Mutating a minibinder against a RinA family regulator

The surface this binder covers combines helices and loops, with aromatic rings set among lysines and arginines. It belongs to a RinA family phage transcriptional regulator from Methylomusa anaerophila. All structures and binding changes here are computed, not measured.

Target sequence: MAVCIKKHRLSKNTFKYVEQEIRQYKNNLKELSRLKNDIILETPEKQEGRSNSVGNSTASKAVKISMDRKIIELEKIQKAIEKTYHRLCHDKQSIMEEYWQSRYTTAGLAYKLGVDERTIRRWKQYIVYSVAAELNYL

Starting 80-residue binder: QDEAPREFLNFLRKRSSREALVNFFFSFWQQAASGMGPDAEEDFDDFAMLAMLDLEDLLRNGGSSASIEEILRRLLRRAQ

Structure prediction before any mutation:
């Protein structure tokens, strides 16, 4: 049986989009926390006959969080990035952390790791495609 | 002629480490590409990238040793 090559090249626009989401990972984590906290800290309006347990219960807030479109989207992207990160060996995890999060240049990272810049570019491409695969963009 | 790659593949399969196989494929990819001109290297890099993703899928989904070996053989053939 032939090995299934079901993945296709990313368009330049999709590649850039995925790379941007990787760059924004820490900012997106902060935004996720903020969005969830906004829901948790919502104070129901004080009204007679209104049940705080219905509009303000822990279960009601958990449902509201799980149905929030922005939260769902950000969590999908977050999980794809984290799943990719955890599959990488420790050396390659450093590329995700240092290149995109700490804004190292390709040359700087190549020097730090003692490898060719083309090796760094191949790892970047691999990581972007791996995240895209987790998002079903391939 | 083919003994070294066969023995190395057997060693990697015996170890069964996903990390070791992925690192082997990246090392092979880098080595094979280093002897190519810029246009050939770009085409090979695209092929190798997609093959590496298929390798990762096989490793996650419990793909057979034969399927993993076939990916490596395809990469070897493309490098020539």
């Amino acid at each position: 049986m032939a090995v299934c090559i079901k993945k296709h090249r990313l368009s330049k626009n999709t590649f850039k989009y995925v790379e941007q989401e990787i760059r924004q990972y820490k900012n997106n984590l902060k935004e996720l926390s903020r969005l969830k906290n906004d829901i948790i800290l919502e104070t129901p309006e004080k009204q007679e006959g209104r049940s705080n347990s219905v509009g303000n219960s822990t279960a009601s807030k958990a449902v509201k969080i799980s149905m929030d479109r922005k939260i769902i989207e950000l969590e999908k992207i977050q999980k794809a990035i984290e799943k990719t990160y955890h599959r990488l060996c420790h050396d390659k995890q450093s590329i995700m952390e240092e290149y995109w999060q700490s804004r190292y240049t390709t040359a700087g990272l190549a020097y730090k790791l003692g490898v060719d810049e083309r090796t760094i570019r191949r790892w970047k491409q691999y990581i972007v495609y791996s995240v895209a695969a987790e998002l079903n963009y391939l | 002629q083919d003994e070294a790659p066969r023995e190395f593949l057997n060693f990697l399969r015996k170890r069964s480490s996903r990390e070791a196989l992925v690192n082997f494929f990246f090392s092979f990819w880098q080595q094979a590409a280093s002897g190519m001109g810029p246009d050939a290297e770009e085409d090979f890099d695209d092929f190798a990238m997609l093959a590496m993703l298929d390798l990762e899928d096989l490793l996650r989904n419990g793909g057979s040793s034969a399927s993993i070996e076939e990916i490596l053989r395809r990469l070897l053939r493309r490098a020539q």

Binder positions 18 to 32 lie in its second helix, and 41 to 60 in its third. Each trial mutates the incumbent, the best design so far, and its mutations are discarded unless it takes over.

Q: Binder Phe26 rests against target Trp123 and Tyr126, and Leu53 against target Lys7 and Tyr129. With F26K/L53F, is predicted binding tightened or loosened?

A: Greatly loosened, by the look of it, and no reliable pose emerges. Lysine may put a charge into an aromatic patch, while phenylalanine may crowd position 53.

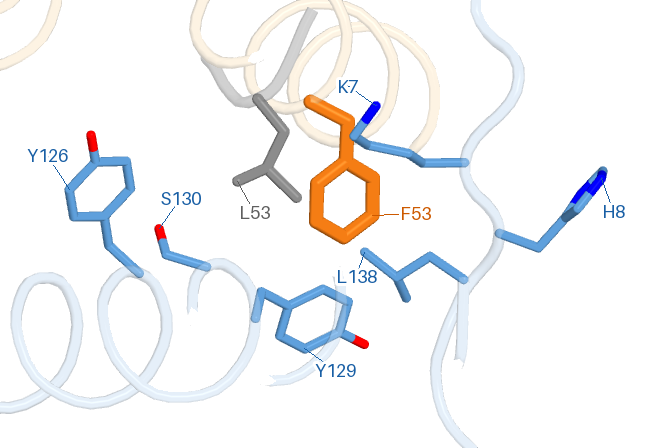
L53F overlaid on the incumbent's pose near target Lys7 and Tyr129, with the old side chain gray, the new orange and target residues blue. Dashes in these pictures mark polar contacts in a single prediction; some don't hold up in repeat predictions, and the text doesn't count them.

Q: Binder Arg18 sits near the like-charged target Arg87, Trp29 leans on target Arg122, and Glu56 hydrogen-bonds to target Tyr126. Is R18Y/W29L/E56K predicted to improve on the incumbent?

A: No, it is a long step backward, with no dependable placement. Leucine offers arginine less surface than tryptophan does, and Lys56 may be repelled by Arg87.

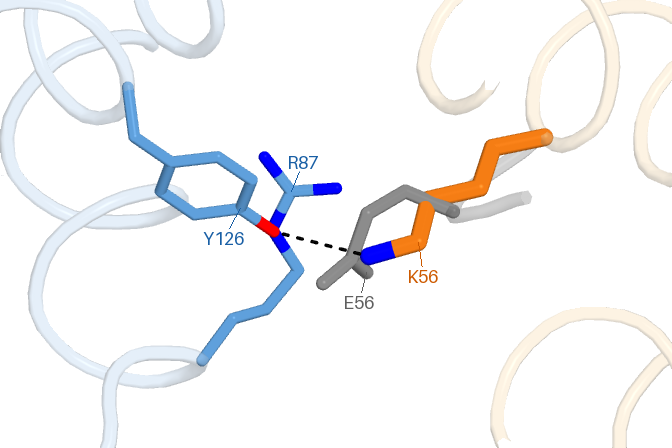
E56K beside target Arg87 and Tyr126.

Q: Binder Glu19 touches target Cys89, and Glu41 forms salt bridges with target Arg118 and Arg122. Is E19S/E41M likely to strengthen predicted binding?

A: No, it probably weakens it, and the pose is uncertain. Neutral methionine cannot form those bridges, though the shorter Ser19 could also contribute.

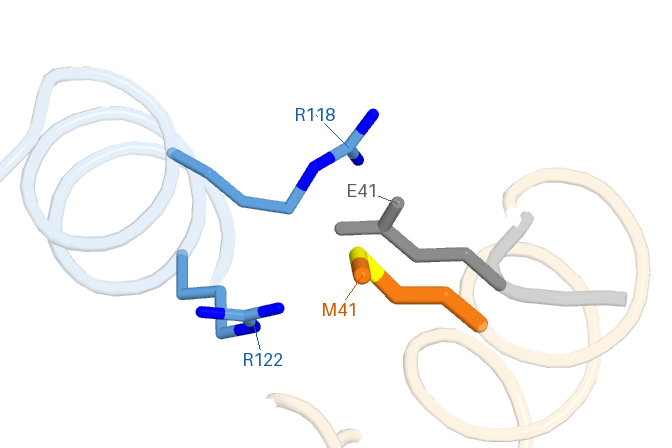
E41M beside target Arg118 and Arg122.

Q: Binder Val22 grazes target Tyr126, while Ala32 has no lasting contact. Does V22Q/A32L tighten or loosen predicted binding?

A: It appears to tighten it, and both mutations enter the incumbent. Gln22 only brushes target Cys89 and Lys92, Leu32 makes no consistent contact, and binder Glu41 stops packing against target Arg118. These contacts do not explain the gain.

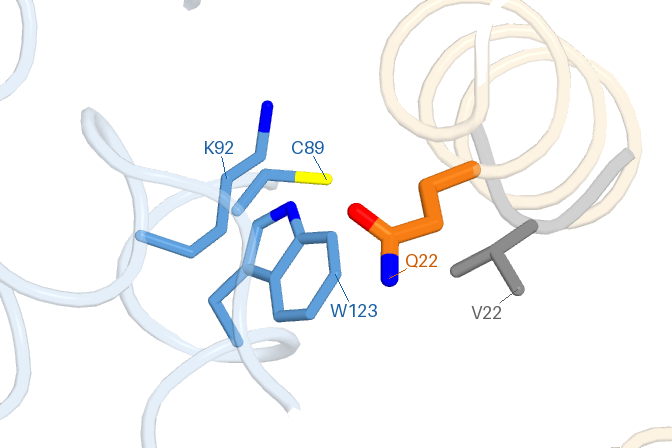
V22Q near target Cys89 and Lys92, with the old binder overlaid on the new pose.

Q: Binder Arg18 now touches target Arg87 and hydrogen-bonds to its backbone, Arg60 lies near that same arginine, and Trp29 meets target Arg122. Is R18P/W29F/R60E an expected improvement?

A: No, a large setback, without a trustworthy pose. Glu60 ought to suit Arg87, but proline may disturb the helix and phenylalanine may cover Arg122 less well.

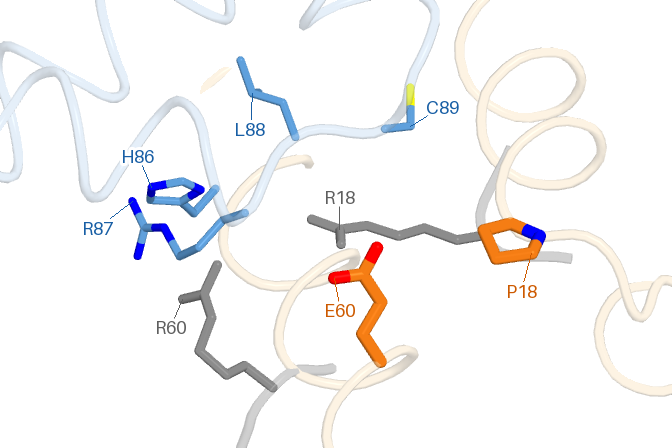
R18P and R60E around target Arg87.

Q: Binder Phe26 contacts target Arg122, Trp123 and Tyr126, and Gln30 hydrogen-bonds to target Thr119. Is F26L/Q30F predicted to bind more strongly?

A: No, its modelled binding is far weaker, and its placement is unresolved. Losing the ring at 26 or the polar amide at 30 could be responsible.

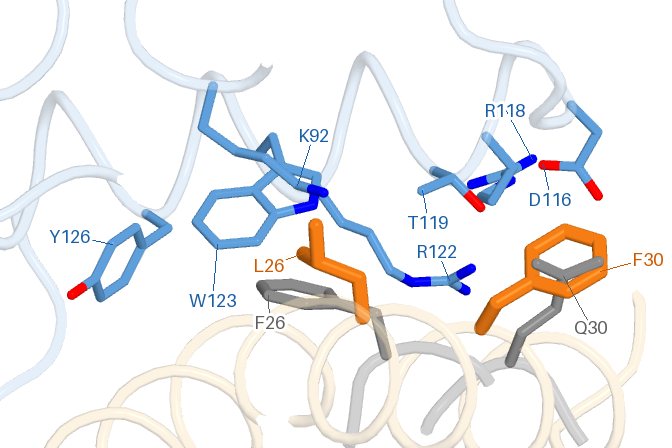
F26L and Q30F overlaid on the incumbent's pose near target Thr119, Trp123 and Tyr126.

Q: Binder Arg18 bonds to target Arg87's backbone, and Asp45 pairs with target Arg118 and Arg122. With R18E/D45E, does modelled binding tighten or loosen?

A: It seems to loosen sharply. Glu18 only skims Arg87 and Glu45 bridges to Arg122 alone, although binder Gln22 picks up a bond to Arg87's backbone. Favorable charge may not be enough without the right reach.

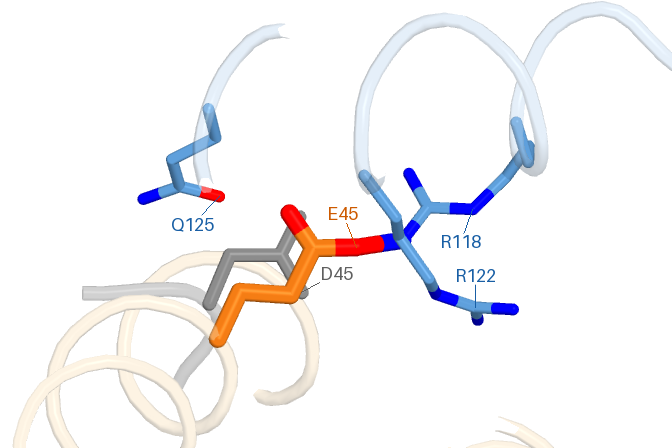
D45E beside target Arg118 and Arg122.

Q: Binder Leu53 lies against target Lys7, Tyr126 and Tyr129, and Arg60 is close to target Arg87. Is L53M/R60F predicted to beat the incumbent?

A: No, they are roughly equal, so the incumbent stays. Flexible Met53 keeps leucine's partners and adds target Leu138, while Phe60 finds no regular partner. Binder Glu41 regains its packing on target Arg118, but Arg18 loses its backbone bond, so small changes may cancel.

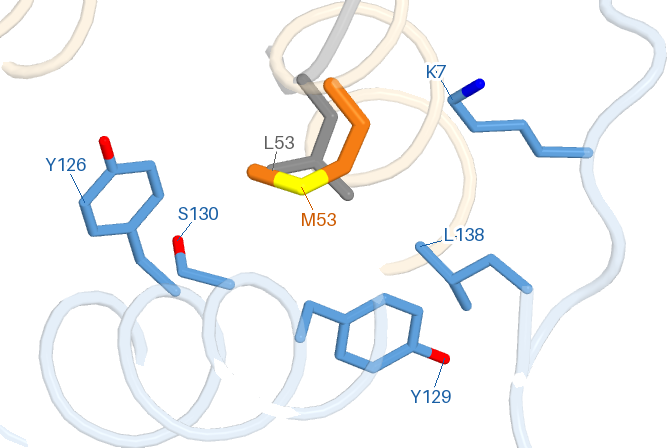
L53M among target Lys7, Tyr126, Tyr129 and Leu138.

Q: Binder Trp29 covers target Arg122, and Leu50 touches target Lys7, His8, Arg9 and Tyr129. Is W29F/L50T expected to strengthen binding?

A: No, it probably weakens it greatly, leaving no credible pose. Both replacements are smaller, which may cost packing, and threonine is also less comfortable in a helix.

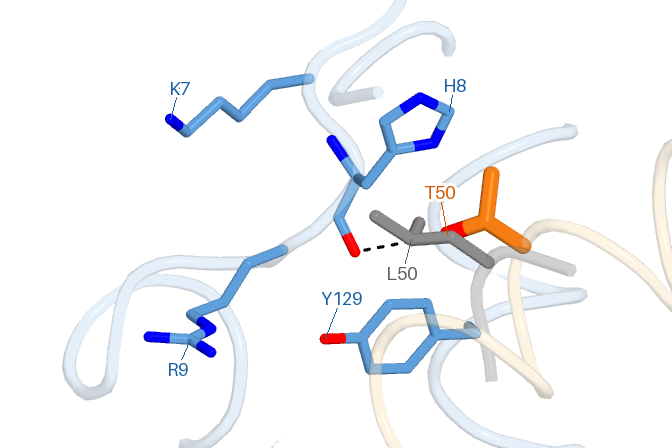
L50T near target Lys7, His8, Arg9 and Tyr129.

Q: Binder Asn23 hydrogen-bonds to target Lys92, and Glu56 to target Tyr126. Does N23S/E56R tighten or loosen the predicted hold?

A: It looks much looser, and no pose is convincing. Serine may fall short of Lys92, and Arg56 brings positive charge toward target Arg87.

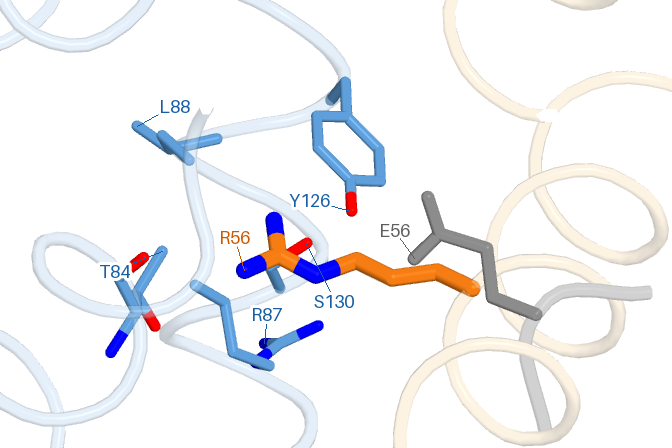
E56R overlaid on the incumbent's pose near target Arg87 and Tyr126.

Q: Binder Arg18 bonds to target Arg87, Asn23 to target Lys92, and Met49 spans target Gln125, Tyr126 and Tyr129. Is R18F/N23Q/M49G a predicted advance?

A: No, a major retreat, with the pose in doubt. Glycine removes a hydrophobic side chain and tends to destabilize helices, making it a plausible cause, though not an isolated one.

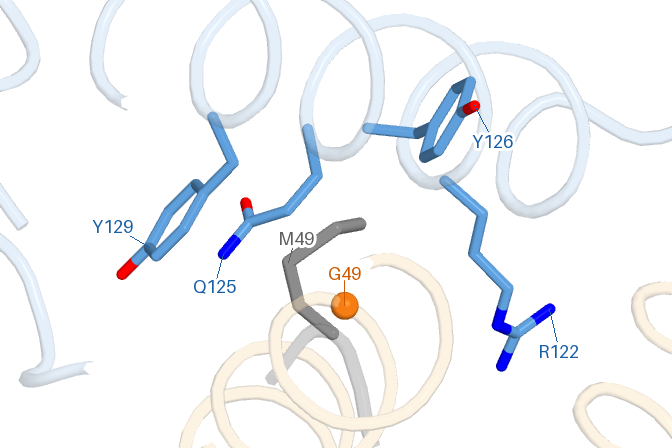
M49G beside target Gln125, Tyr126 and Tyr129.

Q: Binder Phe26 nestles against target Arg122, Trp123 and Tyr126, and Asp57 forms a salt bridge with target Lys7. Is F26L/D57Q likely to help modelled binding?

A: No, it probably hurts badly, and no reliable pose appears. Leucine may again be a poor substitute for the ring, but glutamine also removes the charge facing Lys7.

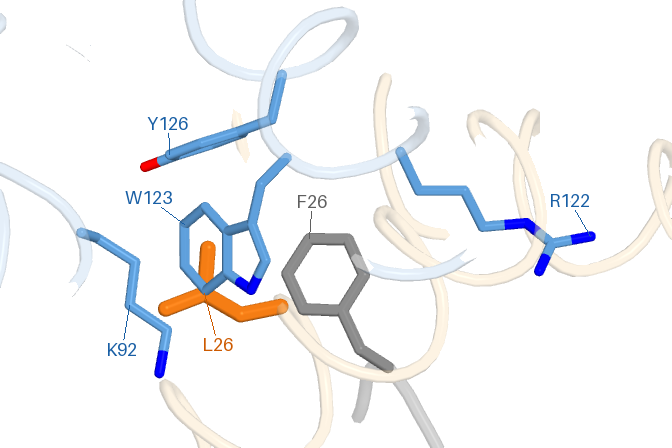
F26L overlaid on the incumbent's pose near target Arg122, Trp123 and Tyr126.

Q: Binder Glu41 pairs with target Arg118 and Arg122, and Glu56 bonds to target Tyr126. With E41H/E56R, is computed binding tighter or looser?

A: Far looser, it seems, with no settled placement. Removing two acids and adding an arginine probably suits this positively charged surface poorly.

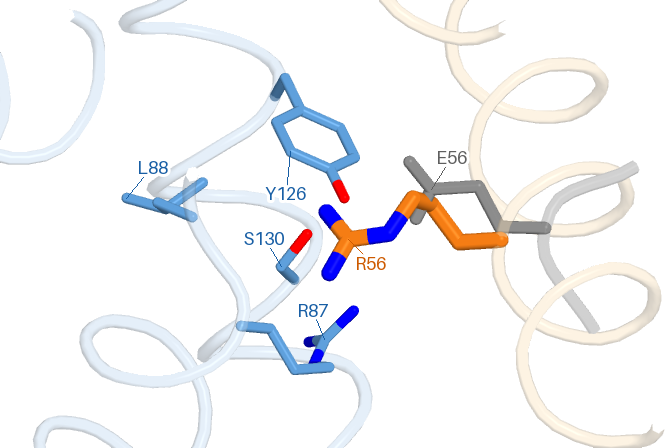
E56R overlaid on the incumbent's pose beside target Arg87 and Tyr126.

Q: Binder Gln22 brushes target Cys89 and Lys92, and Asp45 bridges to target Arg118 and Arg122. Would Q22V/D45S be expected to improve on the incumbent?

A: No, it falls far behind. Val22 grazes target Tyr126, Ser45 hardly reaches target Gln125, and binder Arg18 lets go of target Arg87. The lost salt bridges are a likely cause, though restoring valine may also matter.

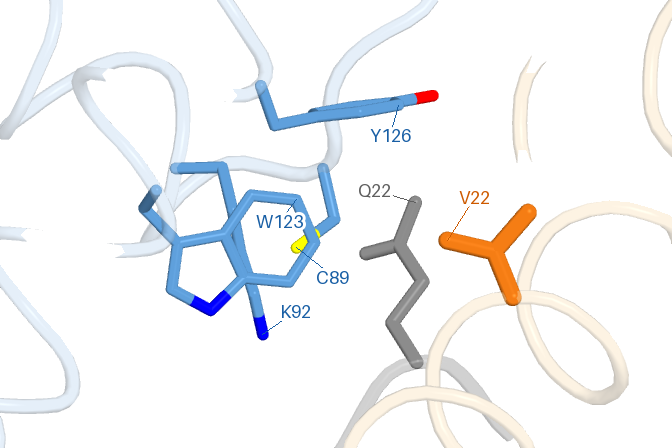
Q22V near target Cys89, Lys92, Trp123 and Tyr126.

Q: Binder Gln22 lightly touches target Cys89 and Lys92, Asn23 hydrogen-bonds to that lysine, and Met52 rests on target Tyr126. Is Q22L/N23D/M52A likely to strengthen predicted binding?

A: Yes, likely by a wide margin, and all three mutations join the incumbent. Leu22 packs against target Trp123, Asp23 forms a salt bridge with Lys92, and Ala52 still touches Tyr126. Binder Gln30 gains a hydrogen bond to target Arg122, and Arg60 replaces Arg18 in packing against target Arg87. Hydrogen bonds from binder Asp46 to target Gln125 and from binder Glu56 to Tyr126 disappear. Added hydrophobic contact and charge pairing plausibly outweigh these losses, but no single mutation can be credited.

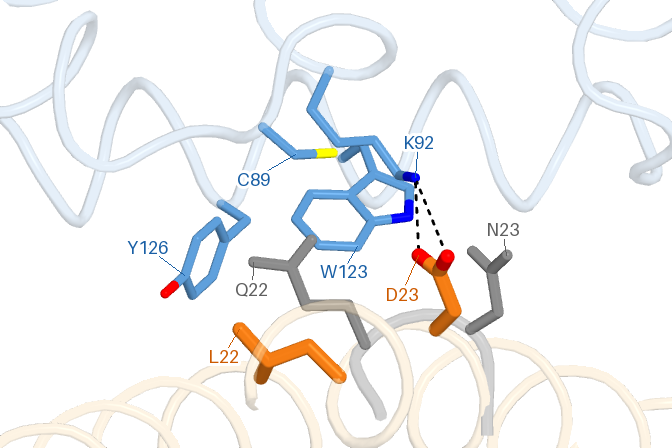
Q22L and N23D near target Lys92 and Trp123.

Q: Binder Gln30 touches target Asp116 and bonds to target Arg122, Asp46 pairs with target Arg9, and Ala51 makes no lasting contact. Does Q30F/D46P/A51E tighten or loosen predicted binding?

A: It apparently loosens it a great deal, and the pose is unreliable. Proline removes a salt bridge and may kink the helix, while phenylalanine cannot keep glutamine's hydrogen bond.

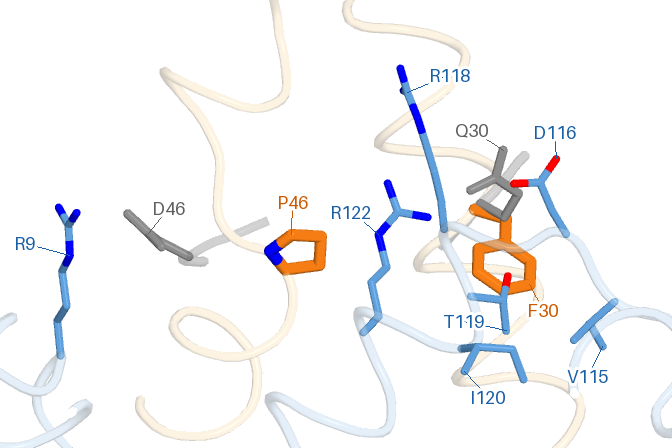
Q30F and D46P overlaid on the incumbent's pose near target Arg9, Asp116 and Arg122.

Q: Binder Phe26 still meets target Arg122, Trp123 and Tyr126, with Gln30 against target Asp116 and Arg122. On this incumbent, is F26L/Q30F a predicted improvement?

A: No, again a large step backward. Phe30 packs against target Thr119, Arg122 and Trp123, but Leu26 only skims target Lys92 and Tyr126. Binder Asp45 regains packing on Arg122, and Glu56 its bond to Tyr126. These gains apparently cannot replace the ring at 26 and the hydrogen bond at 30.

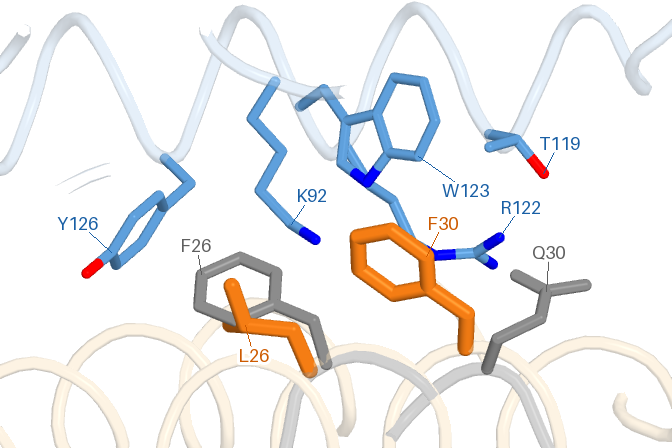
Q30F and F26L near target Arg122, Trp123 and Tyr126, with the old binder overlaid on the new pose.

Q: Binder Asp23 pairs with target Lys92, and Leu53 fits against target Lys7, Tyr126 and Tyr129. Is D23Q/L53Y expected to strengthen binding?

A: No, it probably weakens it severely, with no dependable pose. Glutamine gives up the salt bridge, and tyrosine, like phenylalanine earlier, may be too bulky where methionine fits.

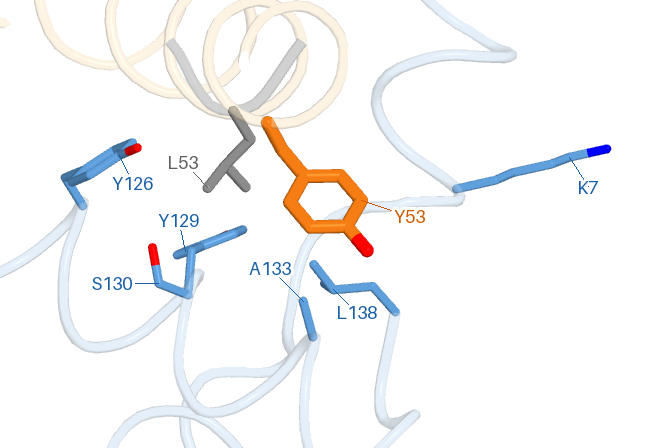
L53Y among target Lys7, Tyr126 and Tyr129.

The best design overall carries V22L/N23D/A32L/M52A. It is predicted to bind far better than the start, with a confidently modelled interface.

Final binder: QDEAPREFLNFLRKRSSREALLDFFFSFWQQLASGMGPDAEEDFDDFAMLAALDLEDLLRNGGSSASIEEILRRLLRRAQ

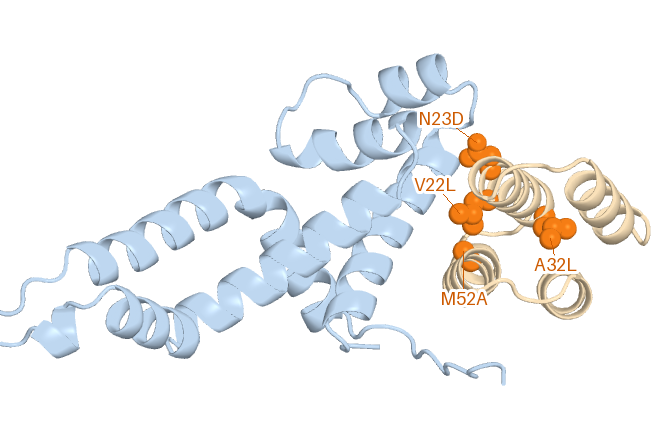
The final complex, with the target pale blue, the binder pale orange and side chains that differ from the start as orange spheres.

The predictions favor a hydrophobic center ringed by acids, though the mutations come in groups and each position's role is inferred. On the binder's second helix, Leu22 and aromatic Phe26 meet target Trp123, while Trp29 and polar Gln30 engage target Arg122. On the third, Met49, Leu50 and Leu53 cover the target's Tyr126 and Tyr129 patch. Alanine suffices at 52, and methionine seems acceptable at 53.

Around that center, the favored binder places Asp23 at target Lys92, Glu41 at Arg118 and Arg122, Asp45 at Arg122, Asp46 at Arg9, Asp54 and Asp57 at Lys7, and Glu56 at Arg87. The predictions argue against neutralizing these acids, putting positive charge at 56, shrinking the side chains at 26, 29 or 50, placing rings at 30 or 53, and introducing proline or glycine into the contacting helices.